A binding site made mostly of beta strands, with hydrophobic side chains scattered among charged and polar ones, poses a double problem: a binder must cover the greasy surface without stranding polar groups away from water or a partner. Here that site belongs to the serine-protein kinase RsbW from Cytophagales, and the binder is a nanobody. All structures and binding effects described here are computed, and none is measured.

Target sequence: MKYSIKVPCCKSKLKTIRSFVDDTLGQYIISDIDLNMLVLAVDEVCANLIVHADKENHLSEECIVLNILVRKNTIVFEVIDFKDHGFDFSNYQEPKLDDLIKSRRKGGLGLMLVRRIMDDVEFKTTNSLNVCRMVKKMPVVNA

Starting nanobody: QVQLQESGGGLVQAGGSLRLSCAASGNTEDVMVYGWYRQAPGKEREFVAAIINGRITHYADSVKGRFTISRDNAKNTVYLQMNSLKPEDTAVYYCASGFGDYWGQGTQVTVSS

Folding the sequences together gives this model.
Amino acid sequence: MKYSIKVPCCKSKLKTIRSFVDDTLGQYIISDIDLNMLVLAVDEVCANLIVHADKENHLSEECIVLNILVRKNTIVFEVIDFKDHGFDFSNYQEPKLDDLIKSRRKGGLGLMLVRRIMDDVEFKTTNSLNVCRMVKKMPVVNA
Amino acid sequence: QVQLQESGGGLVQAGGSLRLSCAASGNTEDVMVYGWYRQAPGKEREFVAAIINGRITHYADSVKGRFTISRDNAKNTVYLQMNSLKPEDTAVYYCASGFGDYWGQGTQVTVSS
């Protein structure tokens, strides 16, 4: 089953993204703990993109698309940031824990948490797009 | 394994139109995104348009209002309708699945003045 939403890149849309994940995965038998952790991981990635866009004054002109692919034993999330210019994931590496502590970035600690929640996290960049793909391996049963 | 085959390129006068097609085959069931990219001589490959889950579309600023991406789910084919073509649109056009997971061979579009 495939699900997608497109929202403006602004802070007020984080609630919409969280509700979309919650409503979509609420159609399946998933524990409350697992669901909340998945919402947290997606929220953290989207929040980092929005905070970066805010600092660069690229708000509302940029779109975030969230894709959810539900399989028998896997949930895949793709967060897509459509930009003509600006932030480039190709130079972005997930910071080491020591670097996150030194930087005192709250969002950076959140990306470390995303890697603890997800079984795989991949960043992909083109000259116009940024993509974060997250995979969670878990049994998925229709409610 | 996804295979992509572009068609519909050619020579067209400025102001004209072309429709590109991209036939997708193989393990396409899990493909969420199809897109068109282009590469002009001496330039880097650039994004043109994407269609996500057969519904949500996104366009590069340079083609908005002139190009339309669409998908025929029954034929598993993605289209790029290109209207009001300009010499600056001259390029090899590539179909891609995902965001570059798989690529077609490309089709040449040449727009004469």

Numbering runs sequentially along each chain rather than following an antibody scheme. Each trial makes substitutions in the template, the best nanobody so far. The first template is the starting design, which has no reliably predicted position on the target.

## Trial 1: H58D + D101K

What happens when CDR2 gains an acid and CDR3 trades one for a base? H58D + D101K is expected to hurt. Neither version docks reliably, so contacts cannot say which charge change matters, and the template stays.

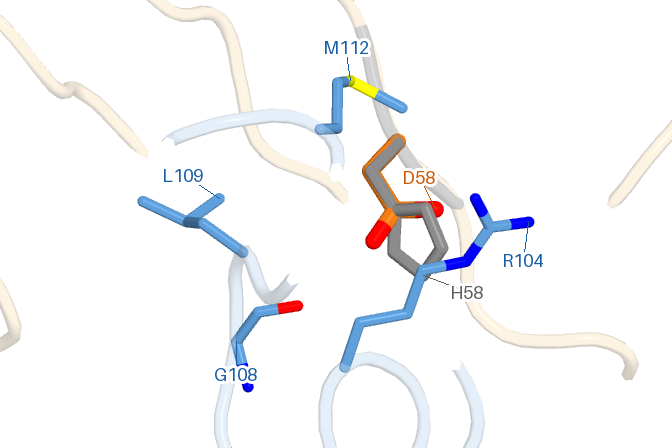
H58D near target R104, G108, L109 and M112, with the old binder laid onto the new pose; close-ups show old side chains in gray, new ones in orange and target residues in blue. Throughout, dashed lines are the polar contacts of just the one model drawn; only those that persist from model to model count as bonds in the text.

## Trial 2: I52W

How does a large aromatic ring fare at position 52 in CDR2? I52W is expected to hurt and is dropped. Tryptophan may be too bulky to stand in for isoleucine, though there is no trustworthy pose to test that idea.

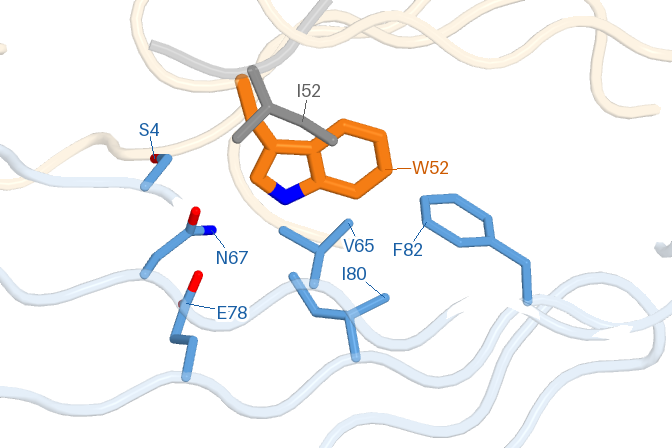
I52W with target S4, V65, N67, E78, I80 and F82.

## Trial 3: D101F

What if the CDR3 aspartate alone becomes hydrophobic? The template is kept, since D101F is expected to hurt. Losing the carboxylate or gaining the ring could be responsible, and the complex is too uncertain to tell.

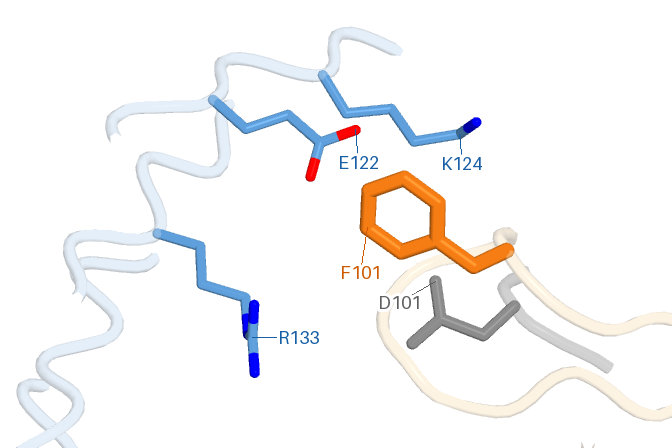
D101F beside target E122, K124 and R133.

## Trial 4: I52L

Does it matter where the side chain at position 52 branches? Apparently so: I52L is expected to hurt and is set aside. Leucine matches isoleucine in size and greasiness, so this result and I52W together suggest a preference for isoleucine's shape. No dependable contacts confirm it.

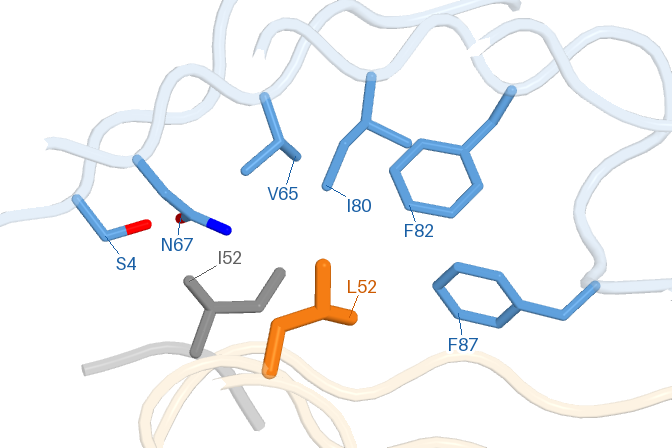
I52L with target S4, V65, N67, I80, F82 and F87.

## Trial 5: E29D + M32F

What comes of a shorter acid and a new ring in CDR1? E29D + M32F is expected to hurt, and the template stands. The first substitution keeps its charge while the second stiffens a flexible hydrophobic side chain, but their effects cannot be separated and the docking remains unsettled.

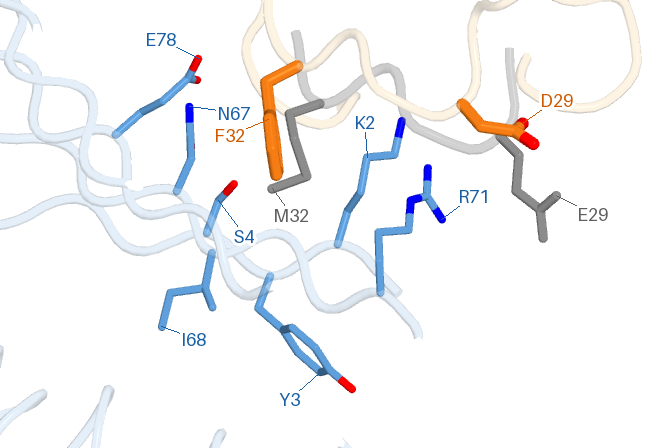
E29D + M32F with target K2, Y3, S4, N67, I68, R71 and E78.

## Trial 6: A50E + I56F

How does CDR2 respond to two larger side chains? Together, A50E + I56F are expected to hurt, so neither is kept. A carboxylate-bearing chain replaces a methyl group and a ring replaces a branched chain. With no firm pose, either could be the cause.

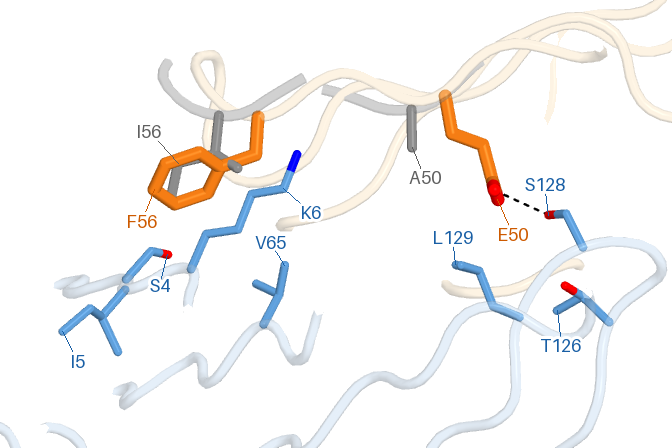
A50E + I56F with target S4, I5, K6, V65, T126, S128 and L129.

## Trial 7: I56P

What does proline do in CDR2? I56P is expected to hurt and is discarded. Proline restricts the backbone and removes its amide hydrogen, which may distort the loop, but this inference rests on chemistry alone.

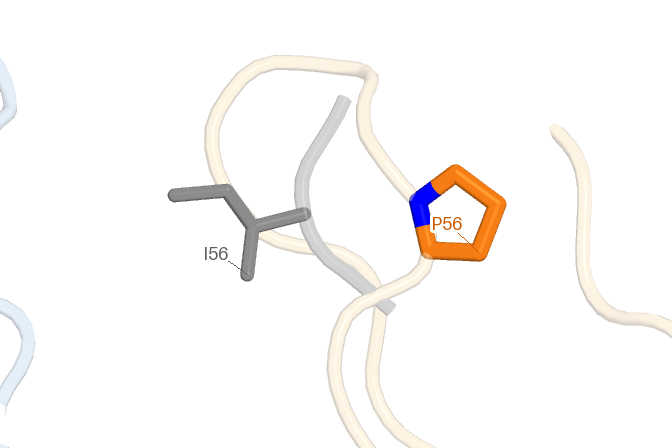
I56P, with the old binder laid onto the new pose and no target residue close enough to draw.

## Trial 8: D30E + D101F

What if a longer CDR1 acid accompanies phenylalanine in CDR3? D30E + D101F is expected to hurt, leaving the template unchanged. There are no reliable contacts to consult, but D101F was unfavorable alone, and D30E evidently does not rescue it.

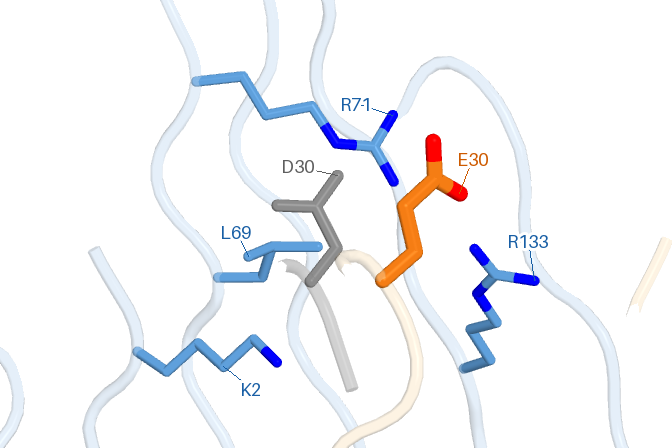
D30E with target K2, L69, R71 and R133.

## Trial 9: T28I + V31T

What follows from making one CDR1 position greasier and another more polar? T28I + V31T is expected to make little difference and is not adopted. Both positions stay beta-branched, so the changes may be mild, or they may cancel. The binder's placement is still uncertain.

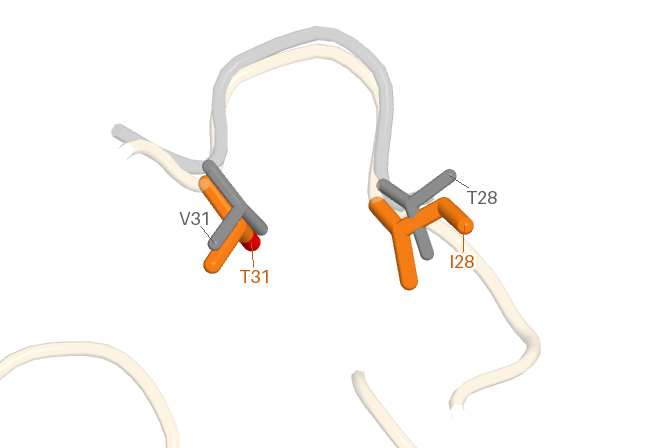
T28I + V31T, with no target residue near enough to draw.

## Trial 10: I56D + D101A

How does moving a negative charge from CDR3 to CDR2 work out? I56D + D101A is expected to hurt, so the template remains. No pose is secure enough to explain it, though each position has already responded poorly to a single substitution.

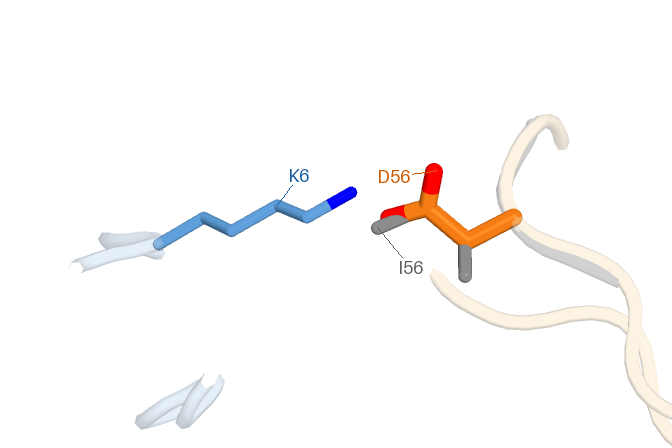
I56D near target K6, with the old binder laid onto the new pose.

## Trial 11: D30W + H58L

What if CDR1 and CDR2 each exchange a polar side chain for a hydrophobic one? No real change is expected from D30W + H58L, and the pair is left behind. The added greasy surface does not settle the binder into a reliable position.

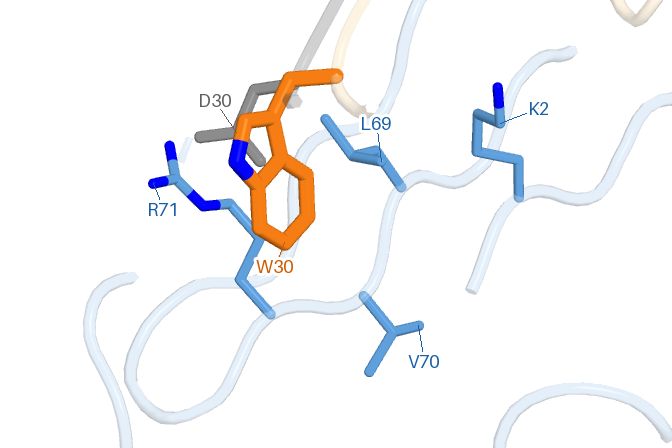
D30W with target K2, L69, V70 and R71.

## Trial 12: I52R + D101Y

What is the effect of a base in CDR2 and a tyrosine in CDR3? I52R + D101Y is expected to hurt and is rejected. The pair makes the binder more positive and alters two positions that already look sensitive, but the docking is too doubtful to assign a cause.

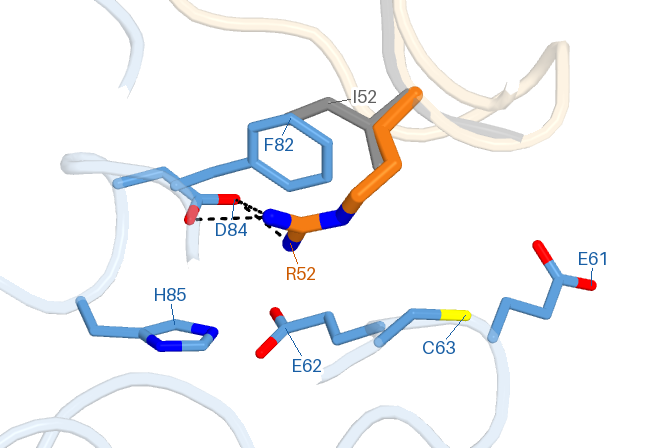
I52R with target E61, E62, C63, F82, D84 and H85, the old binder laid onto the new pose.

## Trial 13: E29D + F99W

What comes of a shorter acid in CDR1 and a larger ring in CDR3? E29D + F99W is expected to help, and it becomes the template. Where the old design had no credible pose, this one has identifiable contacts. Binder W99 lies against target I80, F82, L129 and V131 and hydrogen-bonds to target E78, while the backbone of binder D29 hydrogen-bonds to target K2.

Tryptophan plausibly suits this mixed surface because its indole offers both a broad hydrophobic face and an NH for the neighboring acid. The two substitutions arrive together, however, so this trial credits neither alone.

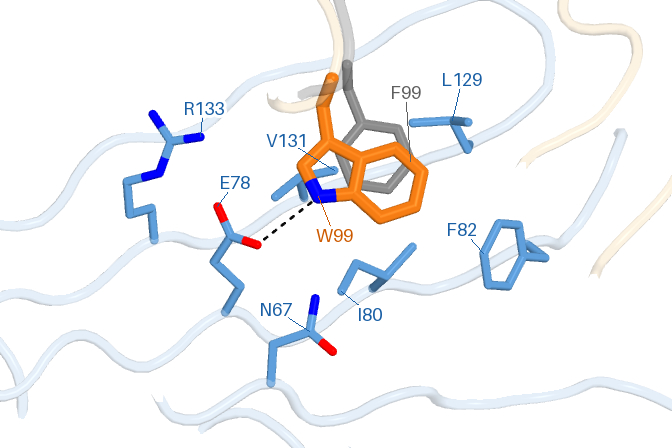
F99W with target N67, E78, I80, F82, L129, V131 and R133.

## Trial 14: G98S

What happens when the CDR3 glycine beside W99 gains a small side chain? G98S is expected to help and is carried forward. The backbone of binder G98 hydrogen-bonds to target R133, whereas that of S98 reaches both R133 and target K124. Because these bonds use the backbone, serine may act by steadying the loop's shape.

CDR2 gives something up: binder N53 loses its hydrogen bond to the backbone of target K2, and binder I56 no longer rests on target I5. On balance, the prediction favors the exchange.

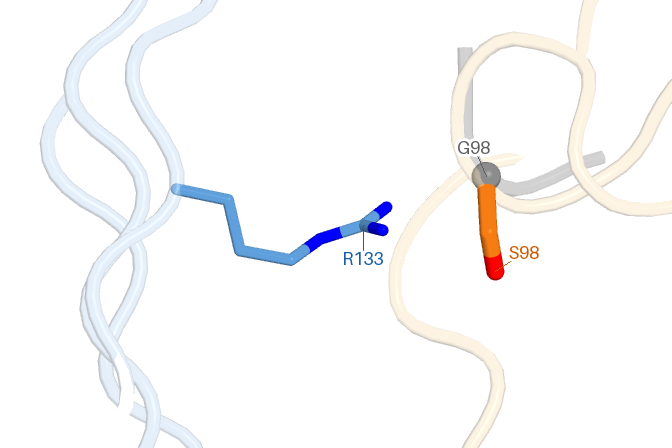
G98S beside target R133.

## Trial 15: W99F

What if position 99 returns to phenylalanine in this template? W99F is expected to hurt, so tryptophan stays. Both rings contact target I80, L129 and V131, but phenylalanine has no donor and loses the hydrogen bond to target E78. This trial isolates position 99 and suggests that the indole NH matters, although the larger ring may also contribute.

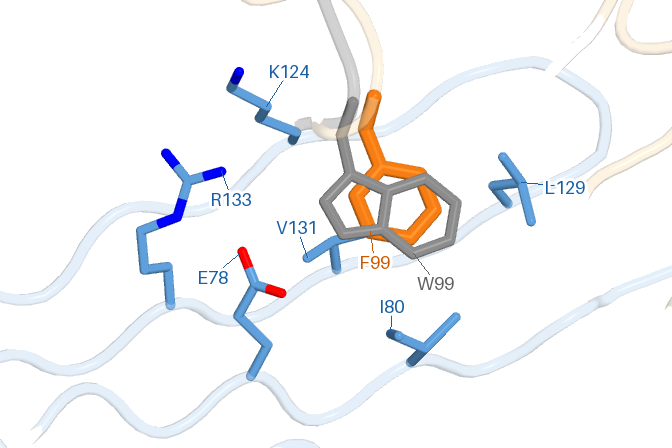
W99F with target E78, I80, K124, L129, V131 and R133.

## Trial 16: T28I + R55D

How do a greasier CDR1 residue and a charge reversal in CDR2 fare together? T28I + R55D is expected to help, and both join the template. Direct contacts do not explain why. Position 28 has no lasting contact with the target before or after, and binder R55 only grazes target S4, while D55 holds no steady contact at all.

A more negative binder might suit the site's lysines and arginines at longer range. That remains a guess, because neither substitution is tested alone.

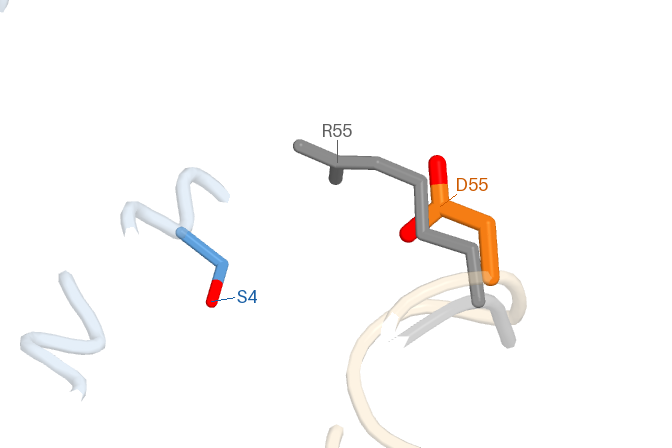
R55D near target S4.

## The resulting design

The best design carries T28I + E29D + R55D + G98S + F99W. It is predicted to be far better than the start, with moderate confidence in the modelled interface.

Final nanobody: QVQLQESGGGLVQAGGSLRLSCAASGNIDDVMVYGWYRQAPGKEREFVAAIINGDITHYADSVKGRFTISRDNAKNTVYLQMNSLKPEDTAVYYCASSWGDYWGQGTQVTVSS

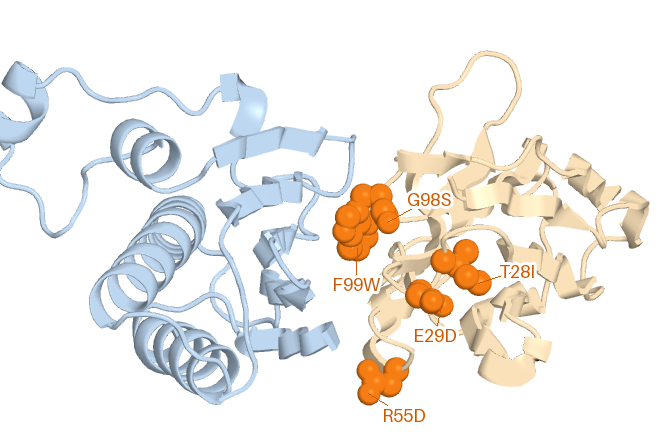
The whole final complex, with the target in pale blue, the binder in pale orange and side chains that differ from the start as orange spheres.

## What this target wants

In CDR3, the predictions favor tryptophan at position 99, covering target I80, F82, L129 and V131 while donating a hydrogen bond to target E78. Serine is preferred to glycine at 98, where the backbone bonds to target K124 and R133. Binder D101 forms salt bridges with those same two residues, despite lying near the like charge of target E122. That may be why every trial replacing it fares worse, although all of them precede a reliable pose and only D101F is tested alone.

In CDR2, the favored residue at 52 is isoleucine, which fits against target V65 and F82. Binder I56 meets target S4 and K6, binder N53 meets S4, and binder H58 leans on F82. Framework F47 adds contact with target L129.

In CDR1, the model places the flexible M32 across target K2, N67 and L69, with the backbone of binder D29 bonded to K2. Binder D30 touches target L69 and forms a salt bridge with target R71, though no trial shows that this acid is essential. The binder's own R71, in the framework, sits near target K2, a possible repulsion that remains untested.

The predictions argue against phenylalanine at binder position 99 or 101, leucine or tryptophan at 52, and proline at 56. Overall, they favor well-fitted hydrophobic side chains over the target's greasy patch, with hydrogen bonds and opposite charges for the polar residues around it.